Designing a minibinder against a DUF3958 family protein from Listeria

Target sequence: MNEWEKLNTQERVLLEQEDHIRQEIKQLSYIKAQYDSNLREGRNFIHECEQLFHKSDKPYFYQQAMDEFSYESRQAITYLEETEETTYREKKKMEQELNDVMHHKRKLALAAKESNL

Starting binder sequence: DIAPFREVQRSRSDLFDRLADGLEEEIEESDDPDEGEKAERLARKFSRFFAPDLRLRAKAIRFVERRER

Folding the sequences together gives this model.
């Protein structure tokens, strides 16, 4: 396989990989949005419990549940944000590799033309 | 590493179990028909919330596992 064909193969693979990682980023953004919605809904639920059972024998139960739910939800969201950051770094790296391949292909094409002159 | 993320999801399941038990106890202990009816409404709201939440957590775990390979 000559150098031009190797570069064409690399370009095709990188384009497919970039498309795949772009879809993964969209999917992750959707999951994060669902977690945000879920955090708000869950907090509202626990708050309603707390208000209804204010005079209950369990004065701290719902307050502790609220704190645990909020903390755990924030930890999960933070982890997803870290995953998003690494995914963006991978996408950026693929974009640079693609640019390098395309640049190399242009140099080969120019060199071939100059040799014919 | 996914292990801390899995532990958070399991911890949330434990929390929801405690909330469900608490609501059931309040329904059983209620002498006020209005409080009992409100507690039942909250329990139904929780049931509708729980299944989608579990599916979201499972989807998130699978996504993160795939990324870590």
């Amino acid at each position: 396989m000559n150098e031009w064909e190797k570069l064409n193969t690399q370009e095709r693979v990188l384009l497919e990989q970039e498309d795949h990682i772009r879809q993964e980023i969209k999917q992750l953004s959707y999951i994060k949005a669902q977690y945000d919605s879920n955090l708000r809904e869950g907090r509202n639920f626990i708050h309603e419990c707390e208000q209804l059972f204010h005079k209950s024998d369990k004065p701290y139960f719902y307050q502790q549940a609220m704190d645990e739910f909020s903390y755990e939800s924030r930890q999960a969201i933070t982890y997803l944000e870290e995953t998003e950051e690494t995914t963006y770094r991978e996408k950026k790296k693929m974009e640079q590799e693609l640019n390098d391949v395309m640049h190399h292909k242009r140099k080969l094409a120019l060199a071939a033309k100059e040799s014919n002159l | 590493d996914i292990a801390p993320f899995r532990e958070v999801q399991r911890s949330r399941s434990d929390l929801f179990d405690r909330l469900a038990d608490g609501l059931e106890e309040e329904i059983e202990e209620s002498d006020d028909p209005d409080e009992g009816e409100k507690a039942e409404r909250l329990a139904r709201k929780f049931s509708r919330f729980f299944a989608p939440d579990l599916r979201l957590r499972a989807k998130a775990i699978r996504f993160v596992e795939r990324r870590e390979r």

All structures and binding effects described here are calculated, and only experiments could confirm them.

Round 1. What does S11N do in the binder's first helix?

Prediction: The mutation is tolerated, with no clear change, so the starting design remains the running best. Asparagine keeps serine's hydrogen bond to target E72 and also rests against that residue. Either small, neutral, polar side chain seems to serve.

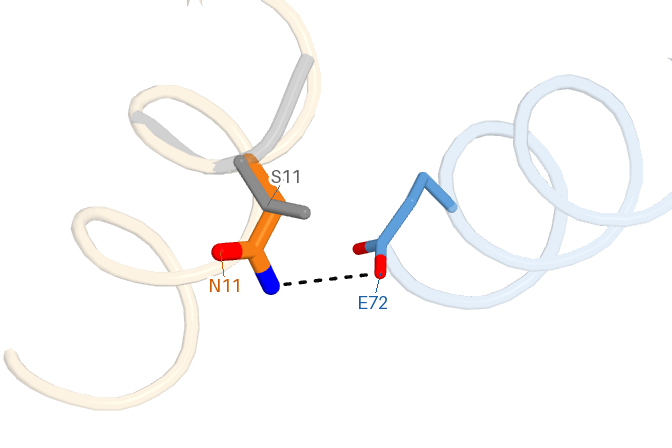
S11N beside target E72, with the old side chain in gray, the new one in orange and target residues in blue. Here and below, any dashes link polar atoms that lie close in one sampled model; the text counts only contacts that most of the models share.

Round 2. How does R12Y/F63V, with one mutation in each helix, fare?

Prediction: The pair is disfavored by the calculation and is dropped. Like arginine, binder Y12 lies against target F69 and hydrogen bonds to S73. The smaller V63 still touches target Q27, L28 and I31 but no longer reaches E24. This round alone cannot separate the two effects.

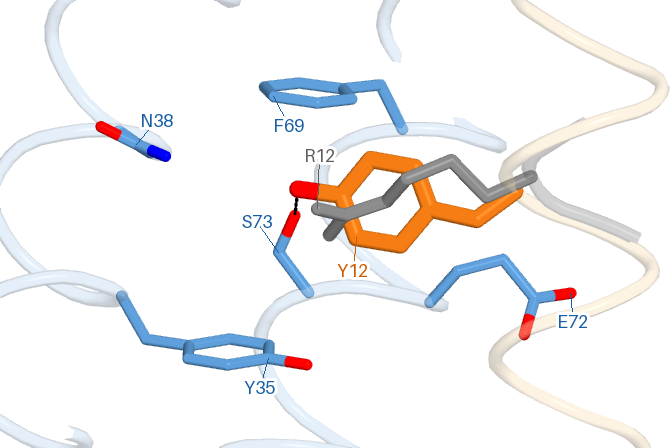
R12Y among target Y35, N38, F69, E72 and S73.

Round 3. What follows from L56I in the second helix?

Prediction: This variant is predicted to bind more tightly and becomes the running best. Isoleucine keeps leucine's contacts with target Q34 and Y35 but gives up N38, which also loses its hydrogen bond to binder D53. Meanwhile, binder Q9 settles against target Y35, and binder F63 against target T83. Branching closer to the backbone may let the helices fit together better.

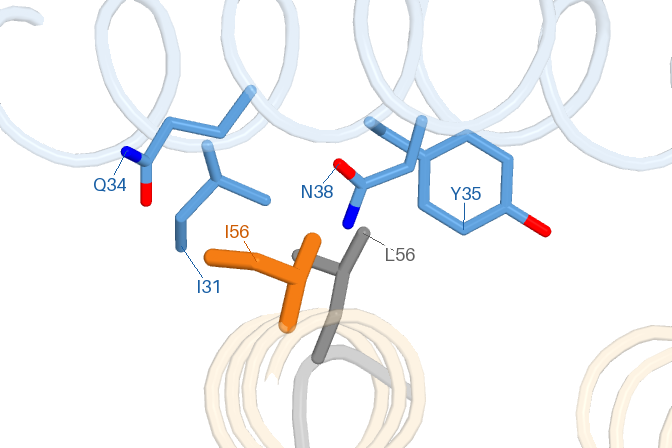
L56I with target I31, Q34, Y35 and N38.

Round 4. What does R12Y do as a single mutation?

Prediction: The modelled interaction gets weaker, so arginine stays. Tyrosine retains the contact with target F69 and adds L39, so lost packing is not an evident cause. Arginine's flexibility, or its positive charge near target E72, may suit this site better.

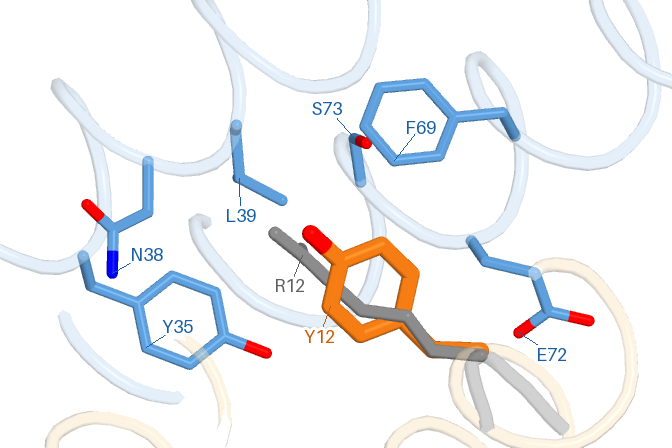
R12Y with nearby target residues, including L39, F69 and E72.

Round 5. How about P4R, early in the first helix?

Prediction: P4R is predicted to be advantageous and joins L56I in the running best. Proline has no lasting contact with the target, whereas arginine hydrogen bonds to target Q75. The long polar side chain apparently outweighs the losses, which include the backbone hydrogen bonds from binder D1 and I2 to target Y79.

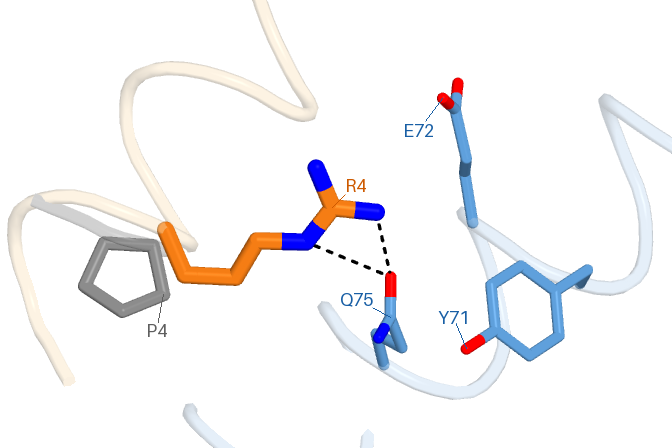
P4R beside target Y71, E72 and Q75.

Round 6. What is the effect of L19I, farther along that helix?

Prediction: Computed binding is about the same, and the mutation is set aside. Both side chains nestle against target F45 and I46, with isoleucine trading target Y62 for A65. This hydrophobic patch appears to accept either shape.

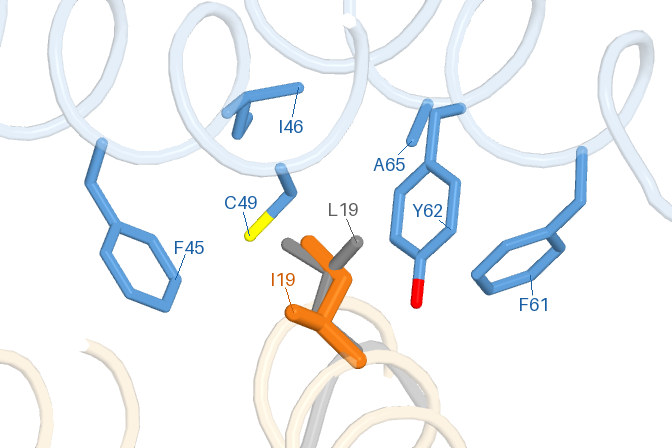
L19I among target F45, I46, C49, F61, Y62 and A65.

Round 7. How does R12Y behave with P4R present?

Prediction: It is predicted to bind much more weakly and is discarded. Tyrosine touches target F69 just as arginine does, but binder R4 loses its hydrogen bond to target Q75. New contacts from the second helix, including a hydrogen bond between binder R57 and target Y35, evidently do not compensate.

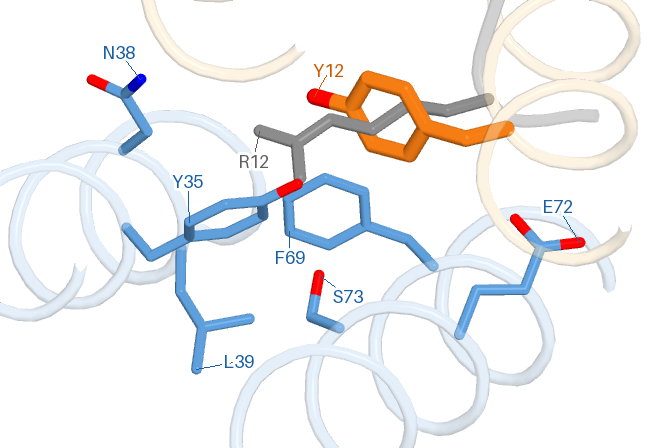
R12Y surrounded by target Y35, N38, L39, F69, E72 and S73.

Round 8. What happens with D1L, in the loop at the binder's N terminus?

Prediction: The calculation strongly disfavors it, and D1 remains. Aspartate only grazes target Y79, and leucine finds no stable partner. Binder R4 shifts from target Q75 to Y79, while binder V64 loses its contact with that tyrosine. A hydrophobic first residue may disturb the arrangement at this end of the interface.

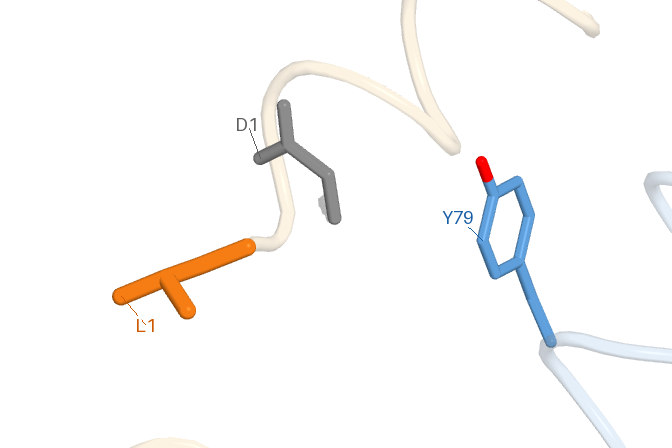
D1L near target Y79.

Round 9. What comes of reversing a charge in the first helix with E26R?

Prediction: The reversal is predicted to be tolerated, leaving the running best as it is. Arginine leans on target F53 as glutamate does and adds a salt bridge to target D57. That pairing brings no clear gain, perhaps because water competes for both charges.

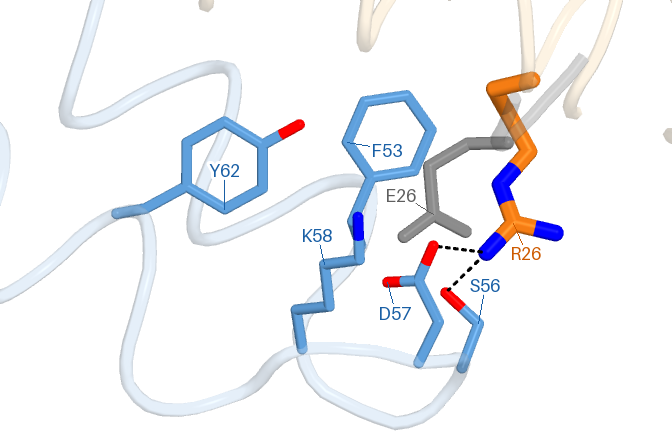
E26R with target F53, S56, D57, K58 and Y62.

Round 10. How does the design respond to R57Q in the second helix?

Prediction: The modelled interaction gets much weaker, so R57 is retained. Arginine just brushes target Y35, while glutamine sits against it. Binder Q9 loses its own packing against that ring, and binder R4 its hydrogen bond to target Q75. The new contact may come at the expense of more useful ones.

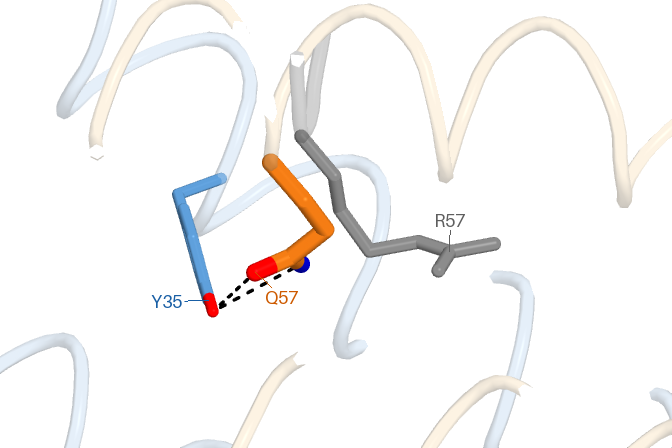
R57Q beside target Y35.

Round 11. What does E25D/D53T do across the two helices?

Prediction: Together they are predicted to be highly damaging, and neither is kept. Binder D25 preserves the salt bridge to target K58, and T53 hydrogen bonds to target N38 where aspartate simply rests against it. Elsewhere, binder R12 leaves target F69 for Y35 and N38, and binder F49 parts from target N38 and E41. This rearrangement could explain the loss, but neither mutation can be singled out.

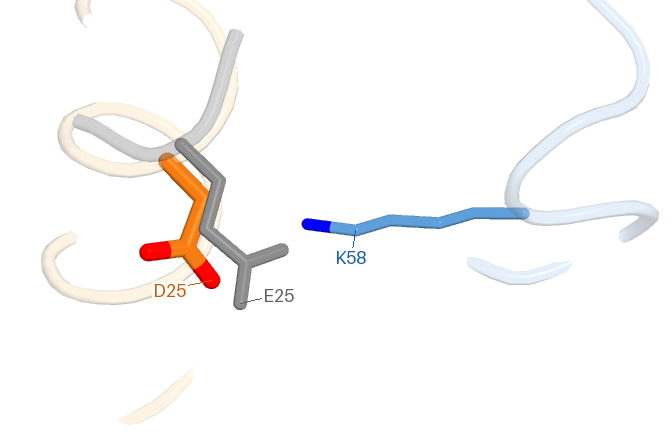
E25D beside target K58.

Round 12. What if the first helix carries S11K?

Prediction: Binding is expected to be weaker, so serine stays. Its hydrogen bond to target E72 becomes a salt bridge with lysine, while binder I56 exchanges target Y35 for I31. Since asparagine is tolerated here, a compact, neutral side chain seems to fit better than a long, charged one.

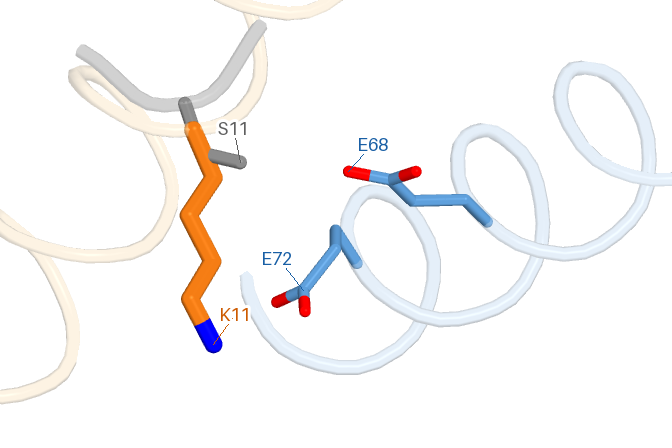
S11K with target E68 and E72.

Round 13. How does D1T fare at the N terminus?

Prediction: The calculation finds little difference, and the running best keeps D1. Threonine, like aspartate, makes only glancing contact with target Y79. Taken with D1L, this suggests that the position needs a small polar residue more than a negative charge.

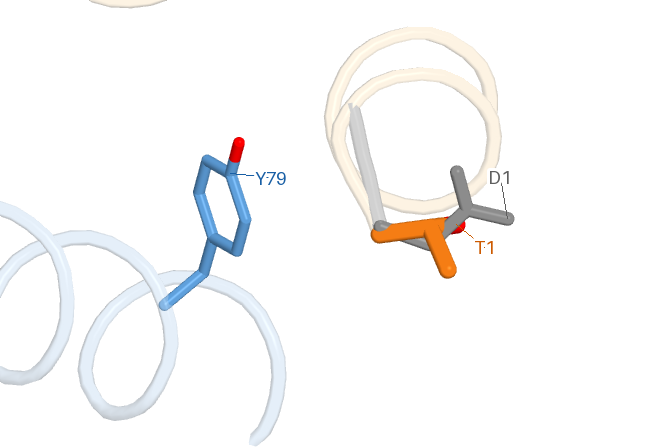
D1T near target Y79.

Round 14. What results from F16Y/L19I in the first helix?

Prediction: The pair is favored by the calculation and enters the running best. Binder Y16 keeps phenylalanine's contact with target F69, and I19 holds target F45 and I46 while releasing Y62. Binder R12 gains a hydrogen bond to the backbone of target F69, and binder R57 closes in on target Y35. Because L19I alone is neutral on the same background, the gain probably comes from F16Y, by itself or with I19. The added hydroxyl makes no evident bond to the target, so its effect may be indirect.

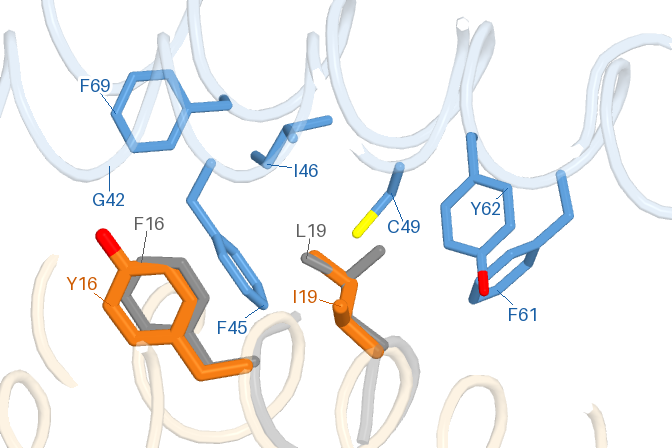
F16Y/L19I with nearby target residues, including F45, I46, Y62 and F69.

Round 15. What does F63V do by itself in the second helix?

Prediction: It is predicted to be tolerated, without a gain, and is not adopted. Valine maintains contact with target Q27, L28 and I31, though target E24 loses both the phenylalanine contact and its salt bridge to binder R66. The large ring appears dispensable, which points to R12Y as the likely liability in round 2.

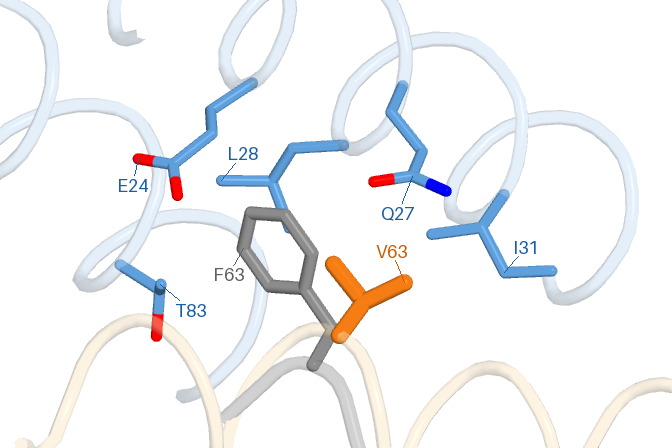
F63V among target E24, Q27, L28, I31 and T83.

Round 16. What about V64L at the neighboring position?

Prediction: Modelled binding is essentially unchanged, and V64 stays. Valine touches target Y79, while the longer leucine also reaches L80 and T83. Binder K59 gains a hydrogen bond to target Q34, but binder R66 loses its salt bridge to target E24, so gains and losses may cancel.

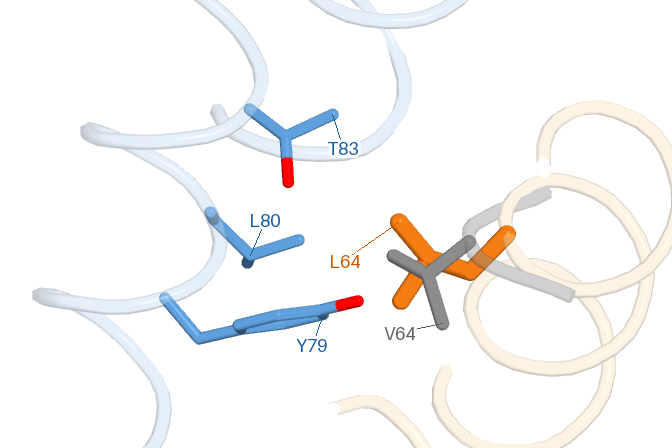
V64L with target Y79, L80 and T83.

Which design comes out best overall?

Prediction: The binder carrying P4R/F16Y/L19I/L56I, which is predicted to bind much more tightly than the starting design.

Final binder sequence: DIARFREVQRSRSDLYDRIADGLEEEIEESDDPDEGEKAERLARKFSRFFAPDLRIRAKAIRFVERRER

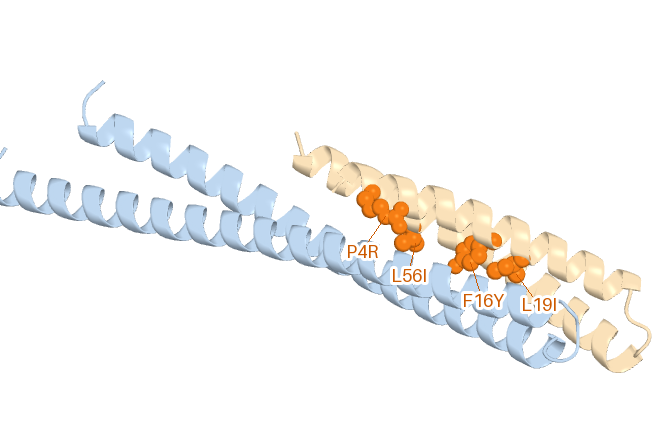
The whole final complex, with the target in pale blue, the binder in pale orange and side chains that differ from the start as orange spheres.

What does this target want from a binder?

Prediction: The calculations favor two helices that cover a long hydrophobic strip with aromatic and aliphatic side chains. Binder F5 meets target A76, Y79 and L80, and binder L15 and Y16 meet target F69. Binder I19, L23, L42 and F46 gather around target F45, while binder I56 covers target Q34 and Y35. Charged residues complement this core, with binder R18, E25, K45 and R67 pairing with target E68, K58, E48 and E90, respectively.

On the binder, the predictions favor arginine at 4, within reach of target E72 and Q75, isoleucine at 56, and tyrosine at 16 alongside isoleucine at 19. They also favor keeping arginine at 12 and 57 and small polar residues at 1 and 11. Positions 19, 63 and 64 accept the alternative hydrophobic residues tried, and 26 accepts either charge. The mutations they advise against are R12Y, D1L, R57Q, S11K and the E25D/D53T pair. Several of these add a contact locally while others vanish elsewhere, so each new contact is best weighed against the whole interface.